# Side-chain preferences at the interface of a minibinder and a DUF309 domain-containing protein

The starting design was a helical minibinder of 64 residues that lay with its first and third helices against its target, a DUF309 domain-containing protein from the FCB group.

Target sequence: MAEPDRSARQKDSYILRPEEAIEPEMSENDWRDFGRGITLFNNGQFWDSHEAWESVWKRHREPSRIFFQGLIQLAASHHQLNRGIYHGVVKHYNNAYLKLVQFPDSFLGVDLGMVKERIRQGLVEAARVGEESLMDFDPSLVVKIESDLQQLGD

Starting binder sequence: SLARYLGEQAIEVLAKSGETELVQEVERQVAEVLAQKDELSEEQLLQKMTDVLQSGFSKLKAMN

Here is the predicted structure of the unmutated complex.
Amino acid sequence: MAEPDRSARQKDSYILRPEEAIEPEMSENDWRDFGRGITLFNNGQFWDSHEAWESVWKRHREPSRIFFQGLIQLAASHHQLNRGIYHGVVKHYNNAYLKLVQFPDSFLGVDLGMVKERIRQGLVEAARVGEESLMDFDPSLVVKIESDLQQLGD
Amino acid sequence: SLARYLGEQAIEVLAKSGETELVQEVERQVAEVLAQKDELSEEQLLQKMTDVLQSGFSKLKAMN
Repeated sequence: MAEPDRSARQKDSYILRPEEAIEPEMSENDWRDFGRGITLFNNGQFWDSHEAWESVWKRHREPSRIFFQGLIQLAASHHQLNRGIYHGVVKHYNNAYLKLVQFPDSFLGVDLGMVKERIRQGLVEAARVGEESLMDFDPSLVVKIESDLQQLGD
Repeated sequence: SLARYLGEQAIEVLAKSGETELVQEVERQVAEVLAQKDELSEEQLLQKMTDVLQSGFSKLKAMN
């Protein structure tokens, strides 16, 4: 039976129907790992935030799971910025934008509207500075995620 | 260019929705932005492109 490729591609889809862009059910472990990811991200620990959100993502099968993947890719972009790897910055910002733009501006307690705008600004800034001048990237665009969940991860 | 890459990827994503008329309109708008590539900086192209895409995804969200 060779149908599994369609299923695997569905997991990797970037597109949601409107009824699919709704908040997933979150277990106690999901909320803890999600909130811990936000805390780590806001402390500049982008690799660790990526791993925390990956744990949540792996536990979800519904289409809205790409929300977590979008945040994972945002963390990856900032991780690559710290490493000076231009193509990683632009690739991950682009992929994060295309996933997160599909969600409401408030989602799972996150001010996602602000996050989406900052990714857009980050893409524009990457184009402004160019590959040869990545060190000139405005560090103020590496912003904190605002949420009402900051107490969940300690 | 970053603007062209972003626009092409977004159209590929939107096409999976099955909303053919919306996809065609977004394709037209993307092409219109890219037609300005010799007159605009990459910065300006990305600003225009992200405006087009935000509008397109918002319209998709407003559908059933």

All structures and effects on binding were computed rather than measured.

Along binder helix 1, Leu2 met target Val90 and Ala127, Tyr5 and Leu6 lay against target Asn94, and Val13 and Lys16 reached target Ile15. Along binder helix 3, Glu42, Glu43 and Leu46 covered the target patch of Val124, Ala127 and Arg128, while Thr50 faced target Tyr97 and Arg120. Further along, binder Phe57 sat among target Ile15, Val101 and Gln102.

## Helix 3 along the target surface

The predicted verdict on changing binder Gln47 to Val was essentially unchanged binding. The glutamine had grazed target Arg120 and Val124, and the valine rested more fully on Val124 without evident benefit. The starting design remained the running best.

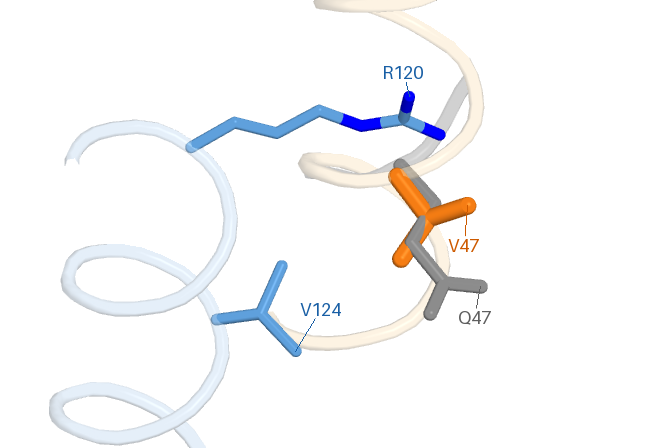
Binder Gln47 to Val beside target Arg120 and Val124, with the old side chain in gray, the new one in orange and target residues in blue. Dashes in these pictures mark polar contacts in a single prediction; a bond that most other predictions lack is treated as absent in the text.

The variant combining Leu46 to Asp and Phe57 to Val was predicted to bind far less tightly than the running best. It could not be placed reliably on the target. Either a charge facing target Val124 or the loss of the ring beside target Ile15 and Val101 could have been responsible.

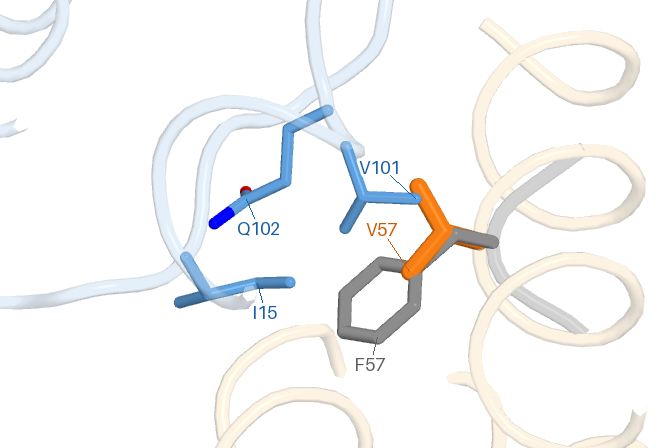
Binder Phe57 to Val, laid onto the earlier pose, with target Ile15, Val101 and Gln102.

Thr50 to Leu with Lys61 to Met gave a far better predicted binder, which became the running best. Leu50 kept the contacts with target Tyr97 and Arg120 and added a backbone hydrogen bond to the latter. Met61 settled against target Pro18 and Gln102, which the lysine had only skimmed. Target Arg120 also gained a salt bridge with binder Asp51 and a hydrogen bond with binder Gln54. Better nonpolar packing plausibly helped, although neither edit was tested alone.

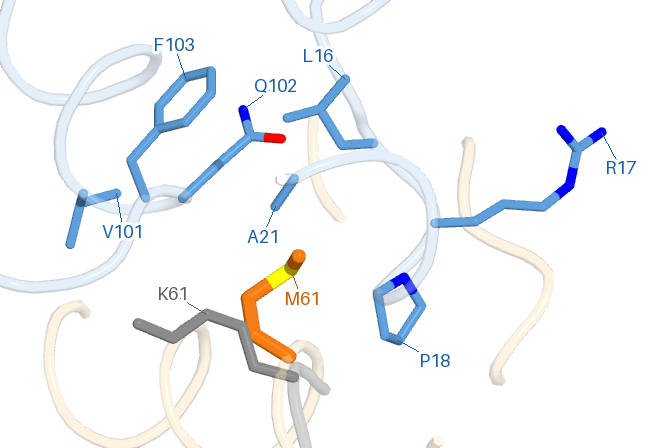
Binder Lys61 to Met near target Pro18, Val101, Gln102 and Phe103.

## The centre, around target Tyr97, Leu98 and Arg120

Ala10 to Tyr in the binder was expected to lower affinity. The ring pressed on target Leu98, which alanine had scarcely reached, but binder Leu6 lost that contact and binder Lys16 left target Ile15. The larger side chain may have unsettled the surrounding packing.

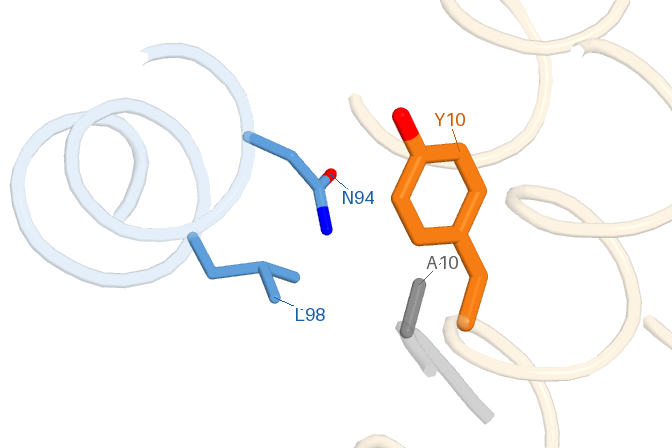
Binder Ala10 to Tyr with target Asn94 and Leu98.

For Gln54 to Glu with Met61 to Gln, the computed verdict was greatly reduced binding. Glu54 replaced a hydrogen bond to target Arg120 with a salt bridge, but lay near target Glu117. Gln61 exchanged the methionine's packing for a hydrogen bond to the backbone of target Phe103, and binder Phe57 lost target Gln102. Repulsion between the glutamates may have contributed.

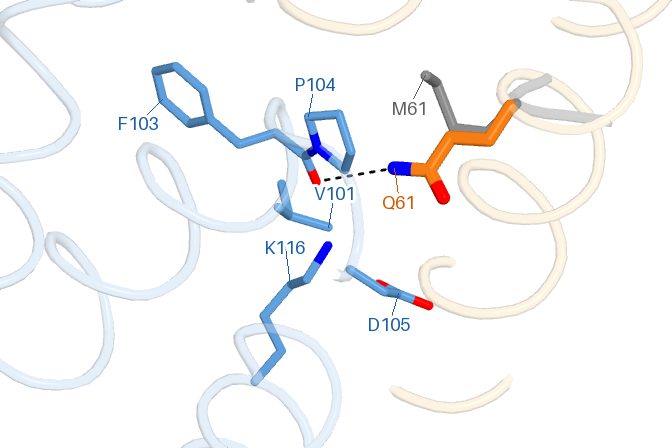
Binder Met61 to Gln near target Val101, Phe103 and Pro104, with the old binder laid onto the new pose.

The Leu53 to Ile variant was modelled as binding more tightly and was carried forward. Leucine had made no stable target contact, and isoleucine only brushed target Tyr97 and Leu98. The benefit may therefore have been indirect: binder Phe57 gained packing against target Ile15, and binder Leu6 moved from target Leu98 to Leu123.

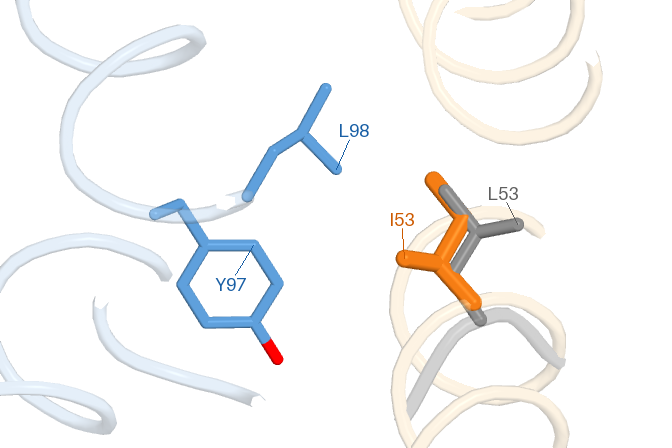
Binder Leu53 to Ile with target Tyr97 and Leu98.

Together, Leu6 to Met, Ala10 to Glu, Glu43 to Asn and Phe57 to Met made a far poorer predicted binder. Met6 preserved the leucine's contacts, whereas Asn43 largely withdrew from target Val124 and Arg128. Target Leu98 lost the binder's phenyl ring and met Glu10 instead. Trading an aromatic neighbour for a charged one probably suited this leucine poorly, though no edit was isolated.

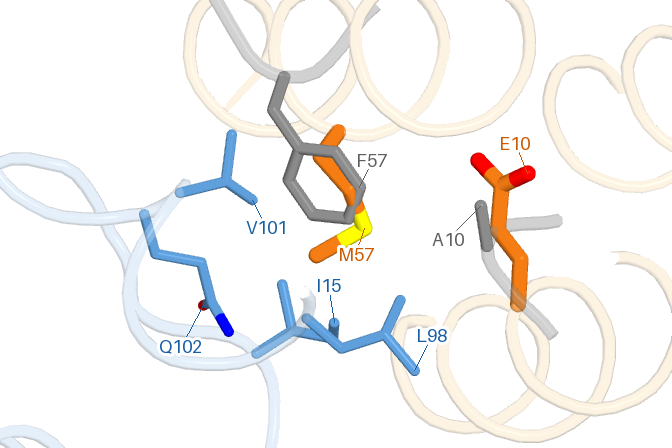
Binder Phe57 to Met and Ala10 to Glu with target Ile15, Leu98, Val101 and Gln102.

The combination of Leu14 to Ile, Glu42 to Asp, Leu50 to Val and Gln54 to Met was expected to lower affinity sharply. Ile14 and Asp42 lost contacts that were already marginal. Val50 fell short of target Tyr97 and hardly reached Arg120, while Met54 replaced hydrogen bonds to both with packing. The pose shifted and binder Asp51 lost its salt bridge, consistent with a need for leucine's reach at position 50.

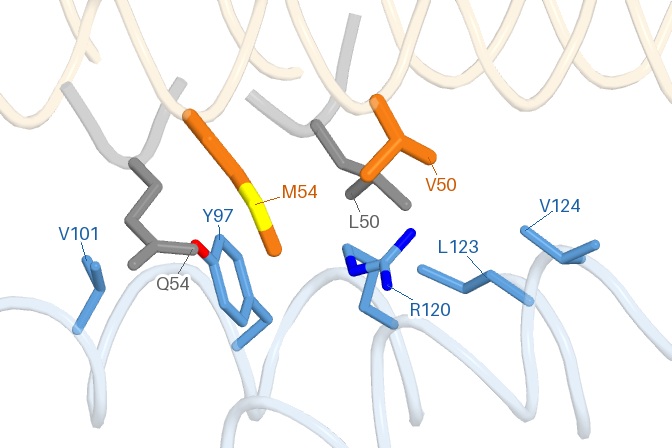
Binder Leu50 to Val and Gln54 to Met near target Tyr97, Arg120 and Leu123.

## The two ends of helix 3

The predicted verdict on Leu6 to Val, Glu43 to Ala, Leu46 to Val and Met61 to Arg was improved binding, and all four entered the running best. Ala43 and Val46 both gained target Ala127, as did binder Glu42, while binder Leu2 added target Ala126. Val6 and Arg61 made weaker contacts than their predecessors, and the polar links to target Arg120 disappeared. Smaller side chains may have allowed a closer fit around the target alanines that outweighed these losses.

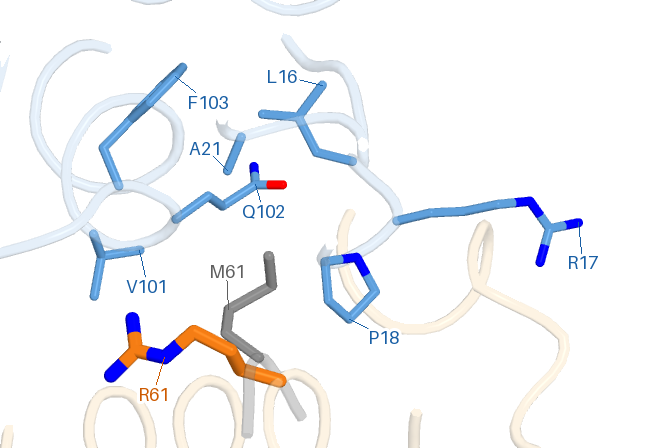
Binder Met61 to Arg near target Pro18, Val101, Gln102 and Phe103.

The variant carrying Glu42 to Phe, Val46 to Leu, Gln54 to Trp and Phe57 to Val was computed to bind far less tightly. No dependable pose emerged, as with the earlier Val57 variant. Removing the ring from target Ile15, Leu98, Val101 and Gln102 was a plausible cause, but added bulk elsewhere could also have interfered.

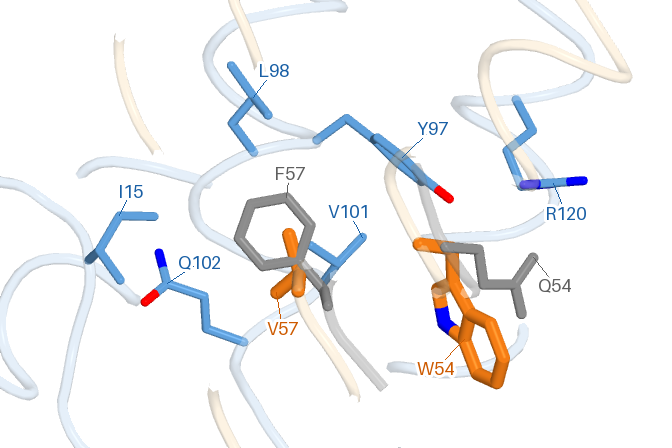
Binder Phe57 to Val and Gln54 to Trp near target Ile15, Tyr97, Val101 and Arg120.

## Helix 1 and the target loop around Ile15

Binder Val13 to Gln was predicted to be on par with the running best and was not retained. It gave up target Leu98 for packing on target Ile15 and hydrogen bonds to target Ser13 and the Tyr14 backbone, apparently an even exchange.

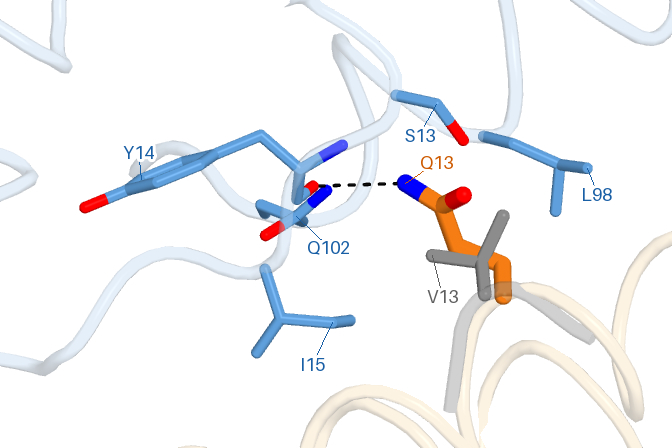
Binder Val13 to Gln near target Ser13, Tyr14, Ile15 and Leu98.

Lys16 to Leu in the binder was expected to leave affinity intact. Leucine kept target Ile15 and added Tyr14, but the extra contact brought no clear advantage, and lysine stayed.

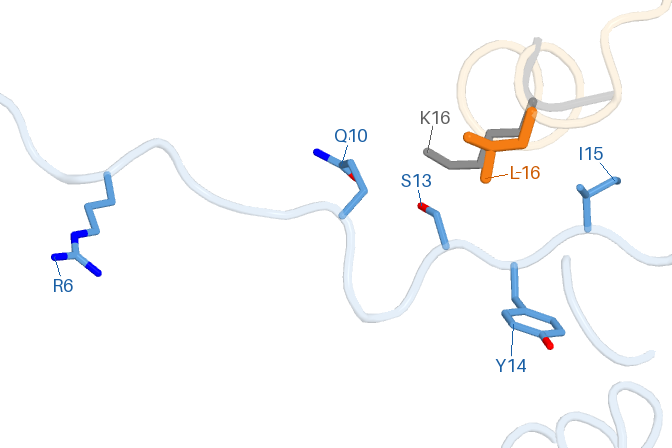
Binder Lys16 to Leu near target Ser13, Tyr14 and Ile15.

For Gln9 to Lys with Glu19 to Arg, the modelled verdict was little change in binding. Like the glutamine, Lys9 only skirted target Asn94 and Leu98, and binder position 19 made no lasting target contact in either form. Neither edit was kept.

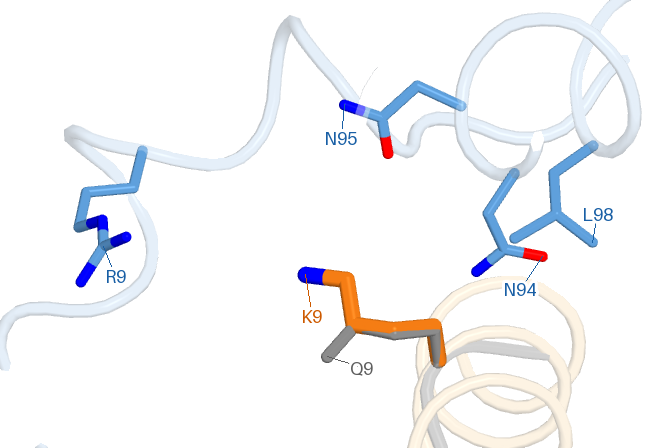
Binder Gln9 to Lys near target Asn94, Asn95 and Leu98.

## Across the helical face and its margins

The Val46 to Thr variant was predicted to bind about as tightly as the running best, which kept its valine. Threonine has a similar branched shape and preserved the contacts with target Leu123, Val124 and Ala127, suggesting that this patch tolerated a hydroxyl group.

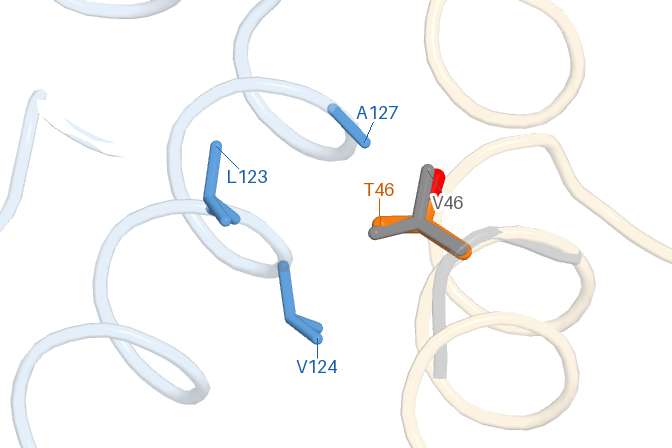
Binder Val46 to Thr with target Leu123, Val124 and Ala127.

Lys16 to Leu, Gly18 to Lys, Leu40 to Ile and Gln54 to Phe yielded a binder computed to be level with the running best, and were set aside. Leu16 again added target Tyr14, binder loop positions 18 and 40 stayed clear of the interface, and Phe54 made only glancing contact. Binder Asp51 regained its salt bridge with target Arg120 without a net gain.

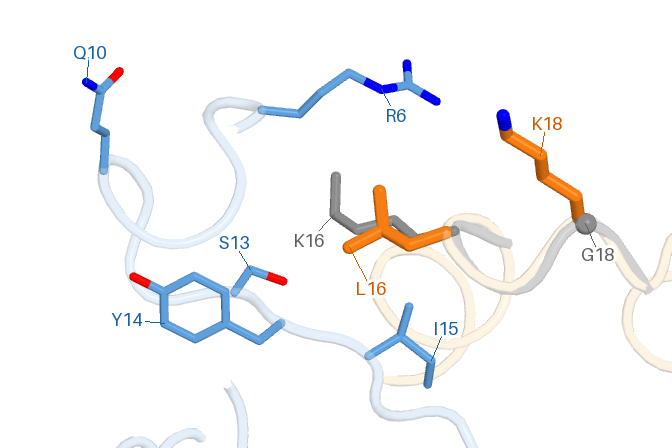
Binder Lys16 to Leu and Gly18 to Lys with target Ser13, Tyr14 and Ile15.

Tyr5 to Val, Ala10 to Tyr, Lys16 to Asp and Phe57 to Tyr were together expected to lower affinity. Val5 largely released target Asn94, Asp16 lost target Ile15, and Tyr10 again leaned on target Leu98. Tyr57 retained the phenylalanine's contacts and added a hydrogen bond to the backbone of that leucine, so the cost may have arisen in helix 1.

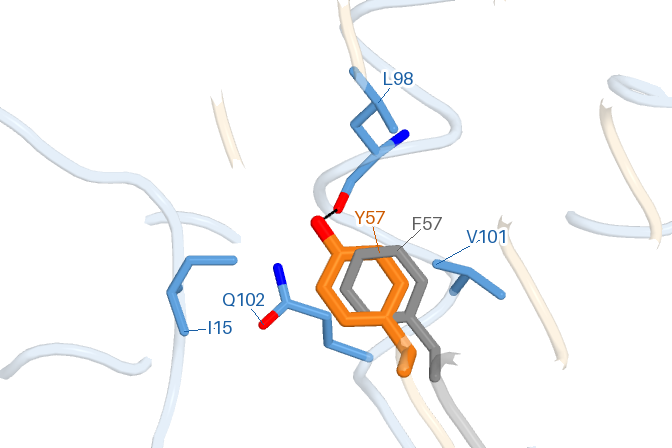
Binder Phe57 to Tyr with target Ile15, Leu98, Val101 and Gln102.

The predicted verdict on Leu2 to Phe with Gln54 to Ala was roughly unchanged binding, and neither was adopted. Phe2 extended the leucine's contacts to target Tyr86 and Leu123, while binder Glu42 lost target Ala127. Ala54 removed a side chain that by then hardly engaged the target.

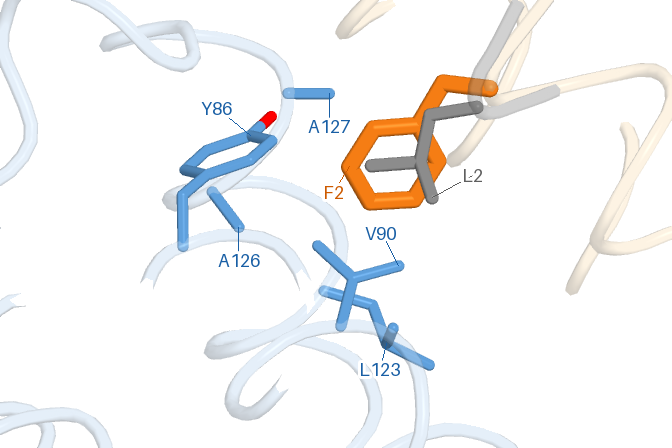
Binder Leu2 to Phe with target Tyr86, Val90, Leu123, Ala126 and Ala127.

## The interface as a whole

The best design overall carried Val6, Ala43, Val46, Leu50, Ile53 and Arg61 in place of the starting residues. Its interface was modelled with confidence, and it was predicted to bind far better than the start.

Final binder sequence: SLARYVGEQAIEVLAKSGETELVQEVERQVAEVLAQKDELSEAQLVQKMLDVIQSGFSKLRAMN

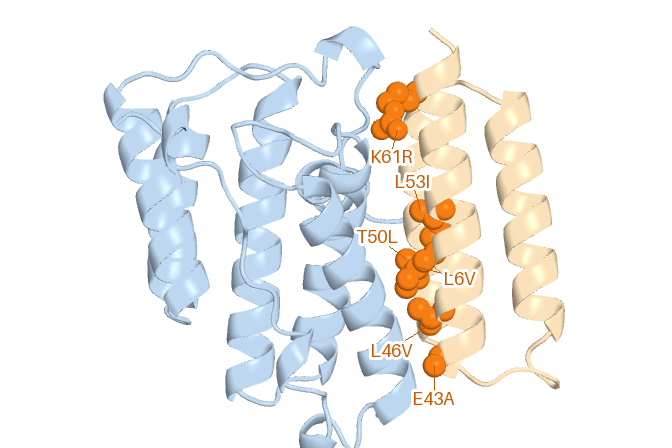
The final complex, with the target in pale blue, the binder in pale orange and side chains that differ from the start as orange spheres.

The predictions favoured an interface carried mainly by nonpolar side chains on binder helix 3. These were an aromatic ring at position 57 against target Ile15, Leu98, Val101 and Gln102; leucine at 50 against target Tyr97, Arg120 and Leu123; and compact, uncharged residues at 43 and 46 beside target Ala127. Isoleucine at 53 was the only improvement isolated by a single edit, so most other preferences were inferred from combinations.

Helix 1 supplied supporting contacts and accepted alternatives at binder positions 2, 13 and 16, while extra hydrogen bonds or salt bridges were no reliable route to better predicted binding. The predictions argued against tyrosine at binder position 10 and, less certainly, against acidic residues at 46 or 54, valine at 50, and loss of the ring at 57.